# Mutating a minibinder against a PqqD family protein

The starting design is a 93-residue minibinder that lays one of its strands alongside a strand of its target, a PqqD family protein from Bacteroidales. All structures and binding outcomes described here are computed, not measured.

Target sequence: MVLNPKAGVKLRKVGNQYMIVEANEENANMSDVYSLNHTAALLWQQVEKGGTTPDMLADYLCENFEIDKEVAINDIERQMAEWKSFGLLL

Starting design: NNLRLNKETIERLALIFYDIVRRIMAKKGIPTAEEATEEERKAGKPYFTVEKMTFEIEGDYLAVAVFVFIHNSSMDLVKIYDIPIEDAEKALN

Structure prediction before any mutation:
């Protein structure tokens, strides 16, 4: 239930951009740099605090963006699927 | 064989790295804009284009950056490679 980011990935702000740099542990000659949009960056910051569940992220969206809980749940599910697809969440 | 970044070599490297990235993204379920069906695009499924590649020789390495724009996504991606020159030469032959 608690969301687990891949070890060693951290969100960094460079200028006005939010980025995650992922180094390949087995091949130091390769890295991926993800540029996150603002809403995605806010959500990732919540996950980095530790102990964050998808329901907590949905509540966060409801509190900070006037949307219904059902809409927030769907948005979070889509976001989680995307991050898992890229290997950023375990 | 000495690696030189003339126009022909850059074009060949771009094709090689495009194919590498296409295969990696395919494993993640993300097709190219050409491969994605109209139905998939309308359903909001992510698909990608490569906007830019850069190549630079730094000592014994070729530094490659592939700038990937991911449509229908909250993220974009830059894939960065530092390839030994010897390996880059082998890939070109």
């Amino acid at each position: 239930m608690v969301l687990n980011p891949k070890a060693g990935v951290k969100l960094r702000k460079v200028g006005n951009q939010y980025m995650i740099v992922e180094a390949n542990e087995e091949n130091a000659n390769m890295s991926d740099v993800y540029s996150l949009n603002h809403t995605a960056a806010l959500l990732w910051q919540q996950v980095e605090k530790g102990g964050t569940t998808p329901d907590m992220l949905a509540d966060y969206l409801c509190e900070n963006f006037e949307i219904d809980k059902e809409v927030a749940i769907n948005d979070i599910e889509r976001q989680m699927a995307e991050w898992k697809s890229f290997g950023l969440l375990l | 064989n000495n690696l030189r970044l003339n126009k022909e070599t850059i074009e060949r490297l771009a094709l090689i790295f495009y194919d590498i990235v296409r295969r990696i993204m395919a494993k993640k379920g993300i097709p190219t804009a050409e491969e994605a069906t109209e139905e998939e695009r309308k359903a909001g499924k992510p698909y990608f284009t490569v906007e830019k590649m850069t190549f630079e020789i730094e000592g014994d390495y070729l530094a490659v950056a592939v700038f990937v724009f991911i449509h229908n996504s909250s993220m974009d991606l830059v894939k960065i490679y530092d390839i030994p020159i010897e390996d880059a030469e082998k890939a070109l032959n």

The binder's third strand and the loop before it pair with the target through backbone hydrogen bonds: binder S74, D76, V78, I80 and D82 meet target N37, S35, V33, S31 and N29, respectively. The side chains between them also reach the target, with binder M75 lying among a largely hydrophobic group of residues. On the neighboring target helix, F86 is covered by binder K28, I30 and I70, while E82 accepts hydrogen bonds from binder S73 and S74.

Each variant is made from, and compared with, the best design so far, called the parent. All mutations are in the binder.

## S74F and L77F

Binder S74 hydrogen-bonds to target N37, Q79 and E82, and L77 rests against target D32 and Y34. With phenylalanine at both positions, predicted target engagement is greatly reduced. No reliable pose emerges. Phenylalanine cannot reproduce serine's side-chain hydrogen bonds, a plausible cost, although either mutation could be responsible.

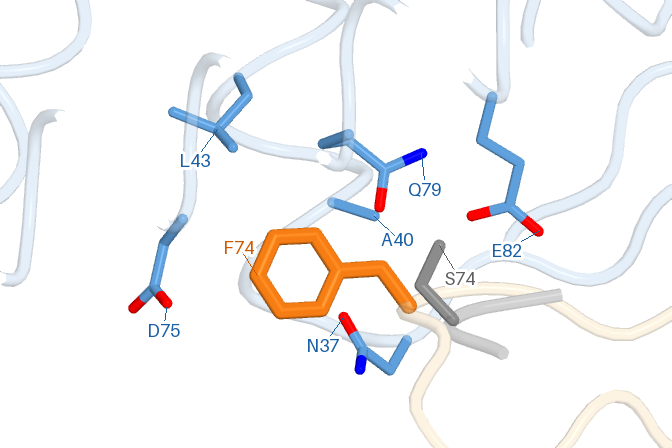
S74F, with the old side chain in gray, the new one in orange, and target N37, A40, L43, D75, Q79 and E82 in blue. Only one of the repeated predictions is pictured each time, with dashes for its possible hydrogen bonds; the discussion ignores those that don't recur across predictions.

## S73N

Binder S73 hydrogen-bonds from its loop to target E82. Applied to the parent, S73N is predicted to disfavor binding strongly. The binder can no longer be placed with confidence. Asparagine can also donate hydrogen bonds, so its shape may be what suits this loop poorly.

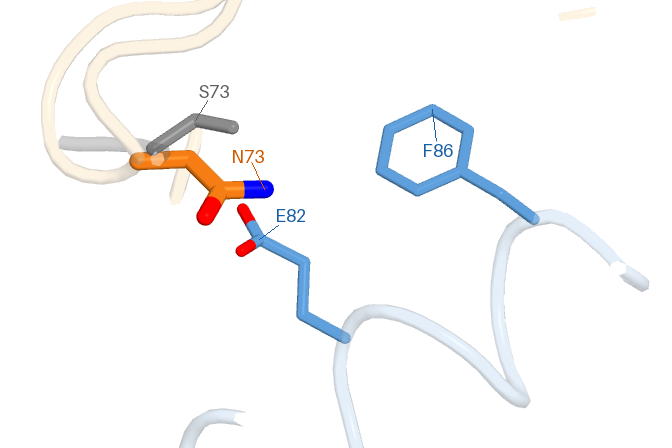
S73N beside target E82 and F86, with the variant laid onto the parent's pose.

## I30W and D76I

Binder I30, in a loop, touches target F86, and D76 pairs with the backbone of target S35. Following I30W and D76I, the modelled complex is less stable. Both contacts persist, so they do not explain the decline. Tryptophan's bulk and the loss of aspartate's charge are both possible causes.

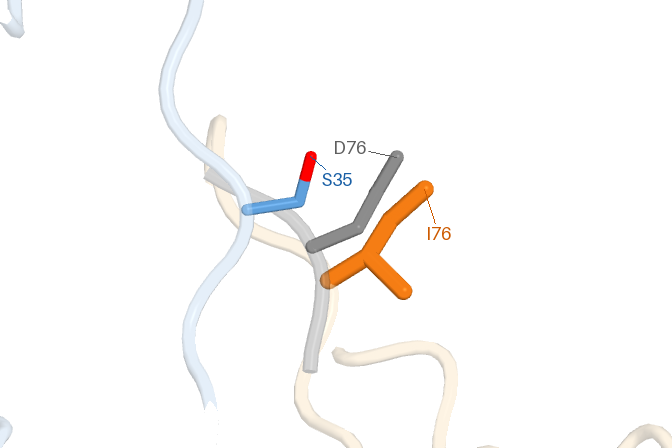
D76I opposite target S35.

## S74D and K79T

Binder S74 bonds to target N37, Q79 and E82, while K79 forms a salt bridge with target D32. The predicted effect of S74D and K79T is weaker engagement. The binder adopts another pose, in which neither new residue keeps a lasting contact. Charge offers a likely reason: one mutation brings an acid toward target E82, and the other removes the positive partner of target D32.

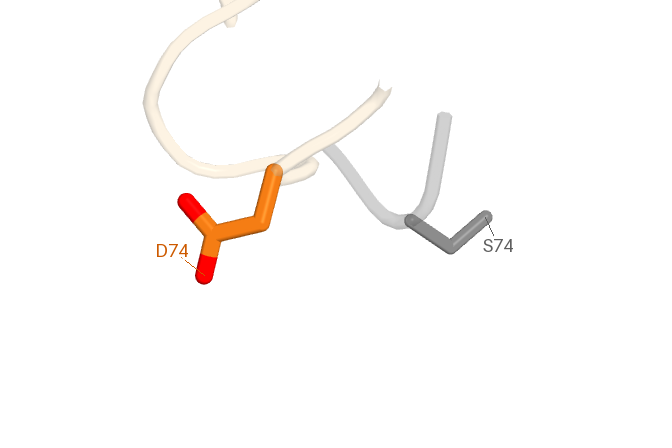
S74D, with the parent laid onto the variant's pose and no target residue near enough to draw.

## M75V and I80L

Binder M75 nestles among target Y34, L36, E82, W83, F86 and L88, and I80 pairs with the backbone of target S31. In the parent, M75V and I80L are predicted to disfavor binding. L80 keeps the pairing and adds contact with target V33, but V75 reaches only target L36 and F86. Valine is probably too short to fill methionine's place.

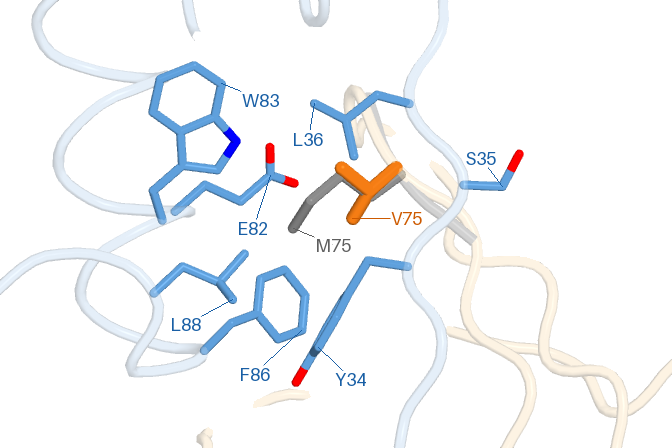
M75V among target Y34, S35, L36, E82, W83, F86 and L88.

## S73H

Histidine now replaces the binder serine that hydrogen-bonds to target E82. Following S73H, the complex is predicted to be less stable. The ring lies against target E82 and F86, but the hydrogen bond disappears, as does binder M75's contact with target E82. Crowding may contribute, though size cannot be the whole story, since the smaller asparagine fares worse.

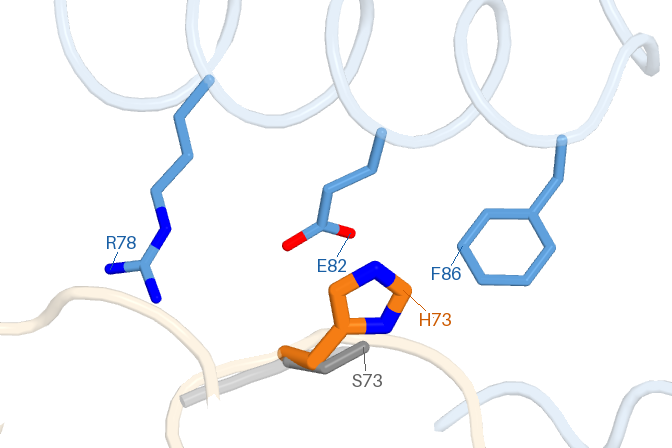
S73H near target R78, E82 and F86.

## V78I and Y81F

Binder V78 pairs with the backbone of target V33, and Y81 leans on target M30. With V78I and Y81F, predicted engagement is comparable to the parent's. Both contacts survive, suggesting that an extra methyl group at 78 and a missing hydroxyl at 81 matter little. The starting design remains the parent.

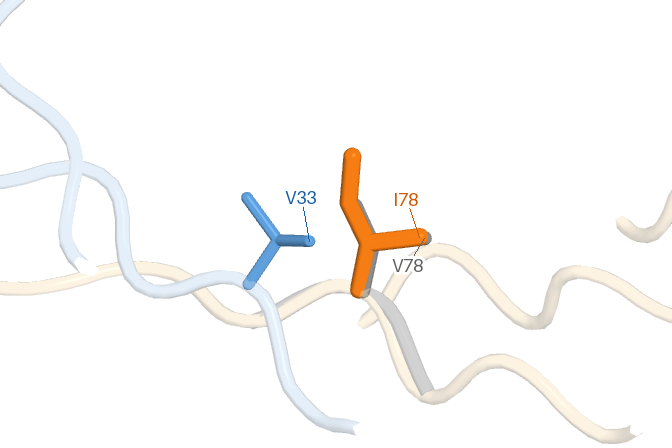
V78I opposite target V33.

## I30V and S73A

Binder I30 contacts target F86, and S73 bonds to target E82. Applied together, I30V and S73A are predicted to favor binding. The smaller side chains only graze their former partners, while binder M25, in the first helix, now meets target F86. Trimming may let the binder settle better around the target helix, although neither mutation is tested alone. This variant becomes the parent.

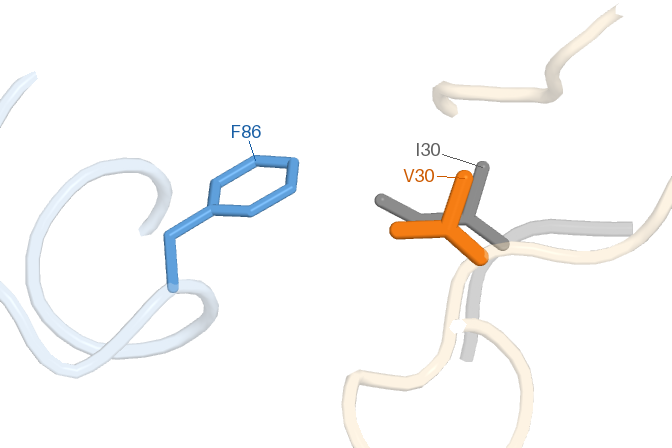
I30V beside target F86.

## I80Y

Binder I80 holds target S31 through its backbone. Following I80Y, the modelled complex is more stable. Tyrosine retains that bond and also lies against target V33, probably adding buried surface across the paired strands. Leucine makes this contact too, but the accompanying M75V may mask any benefit there. I80Y is carried forward.

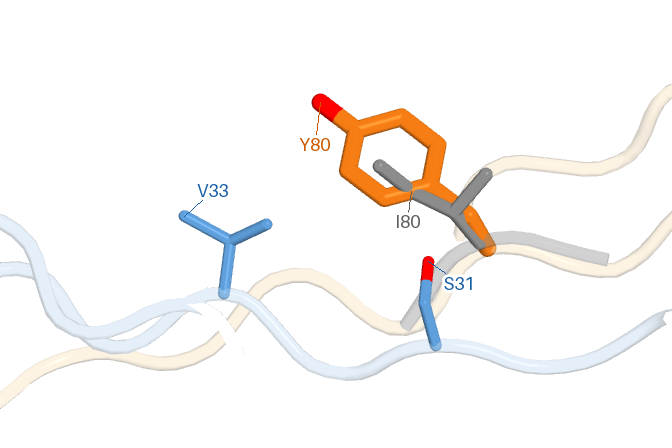
I80Y with target S31 and V33.

## V30K and Y81S

In the current parent, binder V30 sits against target F86 and Y81 against target M30. The predicted effect of V30K and Y81S is a sharp fall in engagement. There is no trustworthy pose to inspect. Both mutations offer polar groups to nonpolar target side chains, so lost hydrophobic packing is a reasonable inference.

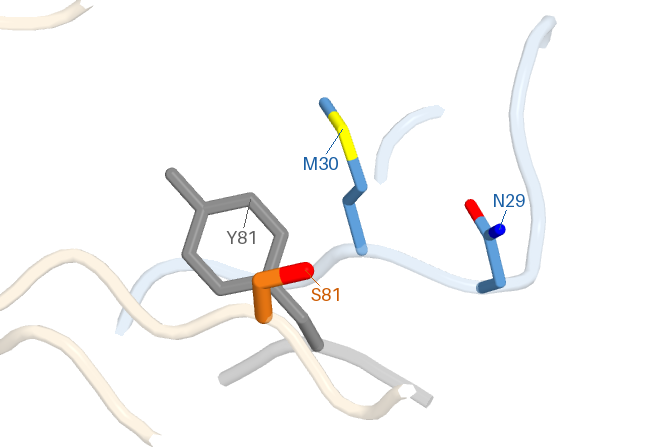
Y81S near target N29 and M30, with the variant laid onto the parent's pose.

## L77T

Binder L77 lies across target D32 and Y34. Introduced into the parent, L77T is expected to disfavor binding strongly. Threonine still touches target Y34 and hydrogen-bonds to the backbone of target V33, but leaves target D32. Elsewhere, binder K28 and S74 gain hydrogen bonds to target S85 and N37, respectively, and M75 loses contact with target E82. The added polar contacts apparently cannot replace leucine's larger nonpolar surface.

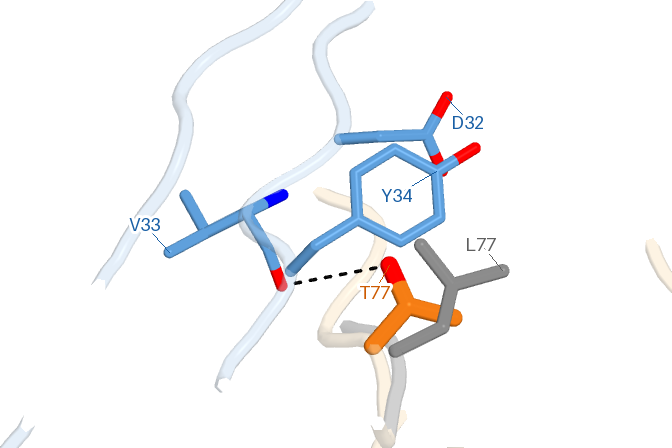
L77T with target D32, V33 and Y34.

## M75H and V78D

Binder M75 occupies the hydrophobic pocket around target L36 and W83, and V78 pairs with target V33. Following M75H and V78D, the predicted complex is far less stable. The pose changes, and neither residue stays in contact with the target. Polar histidine probably fits the pocket poorly, and aspartate generally favors strands much less than valine does.

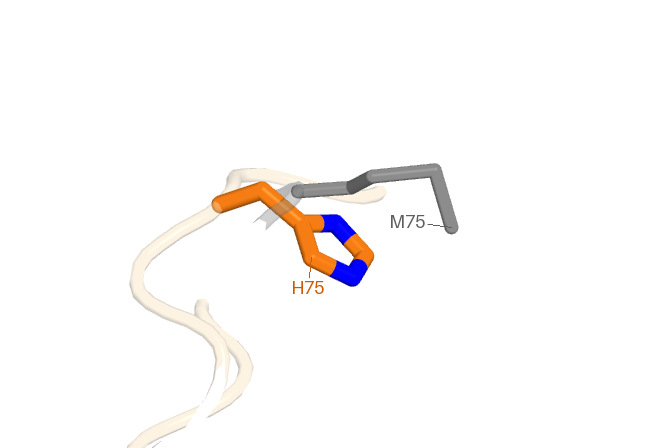
M75H, with the parent laid onto the variant's pose and no target residue within drawing range.

## A73S and M75V

Binder A73 only brushes target E82, whereas M75 spans the pocket between the target's strand and helix. With A73S and M75V, computed engagement drops far below the parent's. S73 regains its bond to target E82, but V75 touches only target Y34, L36 and F86, and binder M25 comes away from target F86. Both variants containing M75V decline, which points to an underfilled pocket without isolating that cause.

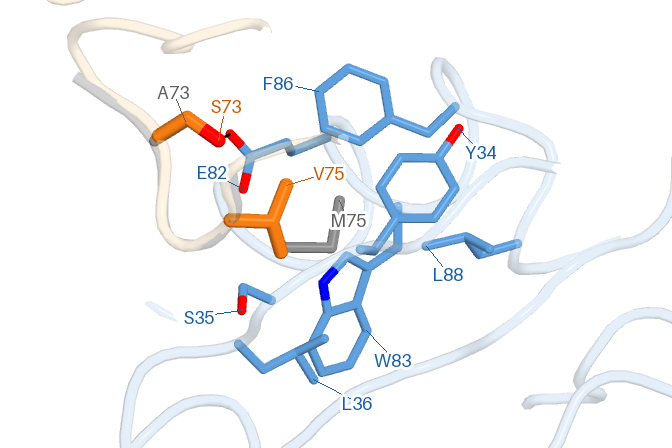
M75V and A73S with target Y34, S35, L36, E82, W83, F86 and L88.

## D82Q

Binder D82 hydrogen-bonds to target N29 at the end of the paired strands. Applied to the parent, D82Q is predicted to be neutral for binding. Glutamine gives up an accessory hydrogen bond but keeps the backbone pairing, which appears to matter more than the side chain here. The mutation is not retained.

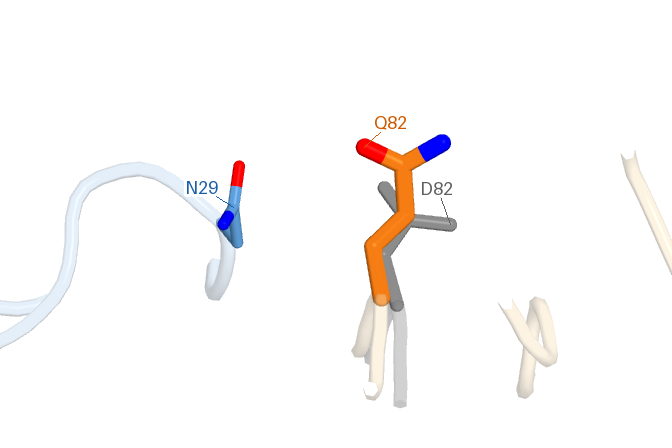
D82Q opposite target N29.

## M75W

Tryptophan replaces the binder methionine that contacts target Y34, L36, E82, W83, F86 and L88. Following M75W, the modelled complex is much less stable. The binder sits differently, and W75 finds no consistent partner. Hydrophobicity alone seems insufficient: a rigid indole probably cannot enter a space that accommodates slender, flexible methionine.

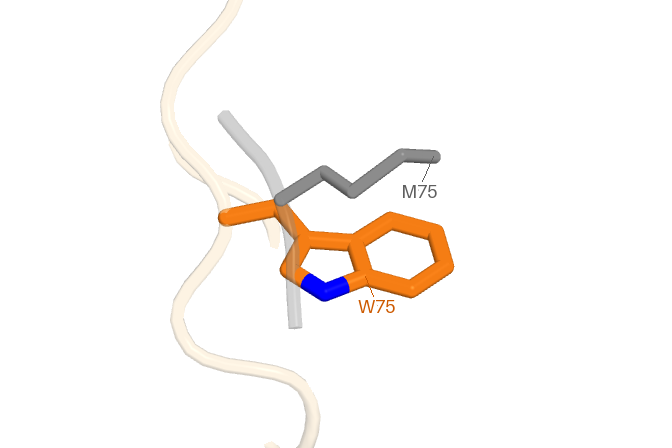
M75W, with the parent laid onto the variant's pose and no target residue close enough to show.

## D82N and I83E

Binder D82 bonds to target N29, which the neighboring I83 just skims. The predicted effect of D82N and I83E is reduced engagement. N82 keeps only the backbone pairing, and the new glutamate lightly touches target N27. Because D82Q loses the same accessory bond without penalty, I83E is the likelier cause, perhaps by placing a charge where the binder's strand prefers a hydrophobic residue.

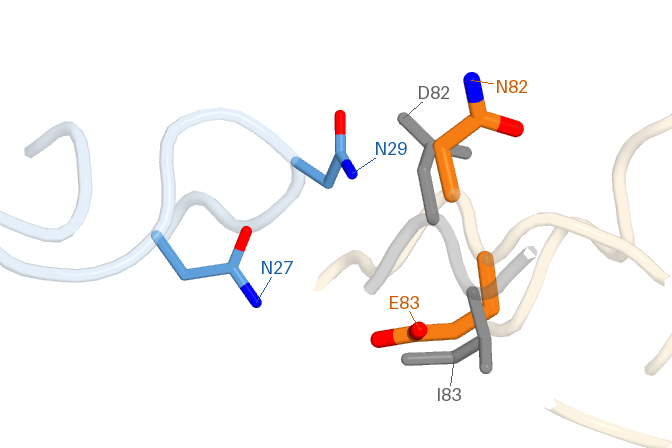
D82N and I83E near target N27 and N29.

## P46L and F67Y

Neither binder P46, in a loop, nor F67, in the second strand, makes a persistent target contact. Added to the parent, P46L and F67Y are predicted to favor binding. L46 now rests against target E82, while Y67 stays out of contact. Binder S74 gains a hydrogen bond to target N37, and V30 eases off target F86. Leucine's new contact may explain the gain, but an indirect contribution from Y67 is possible. Both mutations are carried forward.

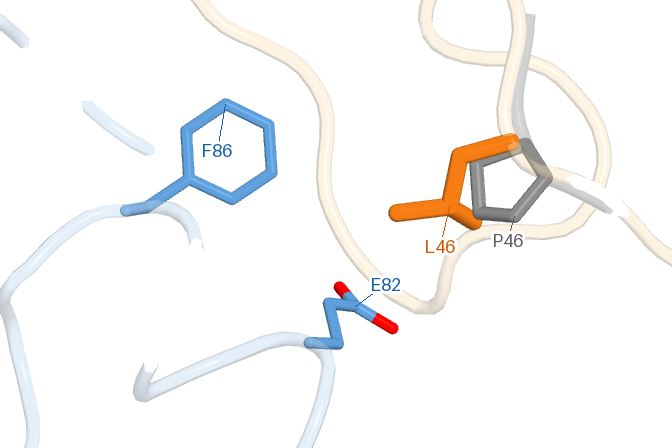
P46L with target E82 and F86.

## K28L and V30F

Binder K28, in the first helix, lies against target F86, which V30 now scarcely reaches. Following K28L and V30F, the computed complex is less stable. F30 contacts target S85 and F86, while L28 only grazes S85. Binder M25 loses target F86, S74 loses its added bond to target N37, and M75 trades packing against target E82 for a backbone hydrogen bond. The large ring may be displacing its neighbors.

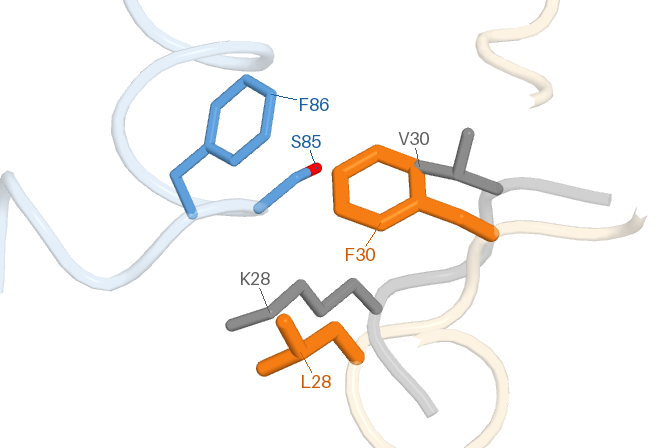
V30F and K28L beside target S85 and F86.

## N72Y and Y80F

Binder N72, in a loop, makes glancing contact with target R78, and Y80 engages target S31 and V33. With N72Y and Y80F, predicted engagement is lower than the parent's. The contacts are essentially unchanged, leaving it unclear whether the bulk at 72 or the missing hydroxyl at 80 is responsible.

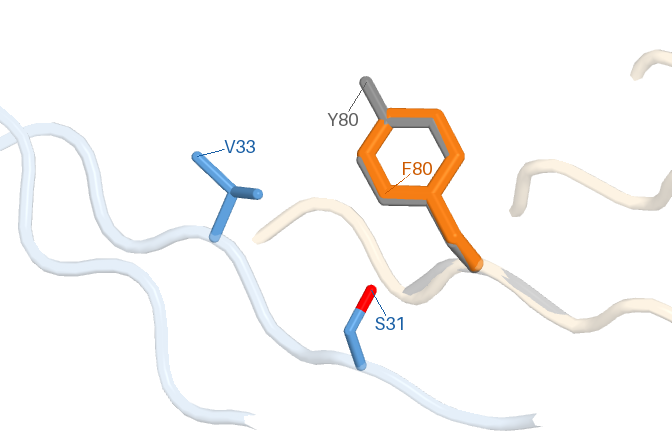
Y80F with target S31 and V33.

## The design with I30V, P46L, F67Y, S73A and I80Y

The best design overall carries these five mutations and is predicted to bind far better than the start, with a confidently modelled interface.

Final sequence: NNLRLNKETIERLALIFYDIVRRIMAKKGVPTAEEATEEERKAGKLYFTVEKMTFEIEGDYLAVAVYVFIHNASMDLVKYYDIPIEDAEKALN

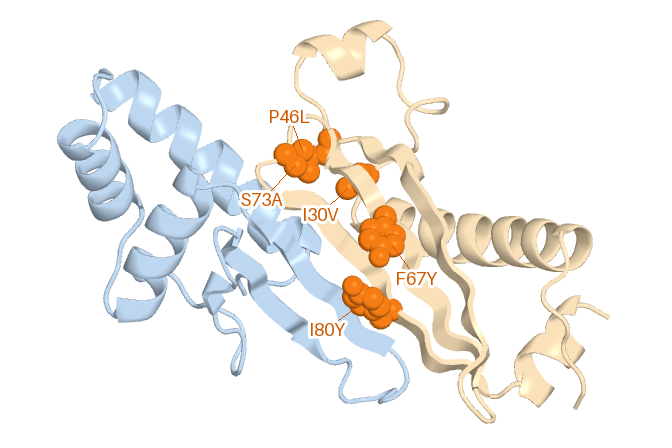
The whole final complex, with the target in pale blue, the binder in pale orange, and side chains that differ from the start as orange spheres.

## What this target wants from a binder

The predictions favor a binder whose backbone pairs along target N29 to N37, anchored by methionine at binder position 75 and leucine at 77. Every variant with a shorter, more polar or bulkier residue at either position fares worse. The favored strand also has lysine at 79 for target D32, tyrosine at 80 over target V33, and an aromatic ring at 81 against target M30. Binder positions 78 and 82 tolerate at least modest changes.

At the target helix, the predictions favor serine at binder position 74, bonding to target Q79 and E82, beside a small alanine at 73. Binder M25, K28 and I70 surround target F86, with a compact valine at 30 apparently leaving them room. Binder L46 adds contact with target E82, and the backbone of binder G44 bonds to target R78.

They argue against large side chains at binder positions 30 and 73, an acid facing target E82, and exchanging the strand's hydrophobic packing for polar groups, even when those groups form new hydrogen bonds.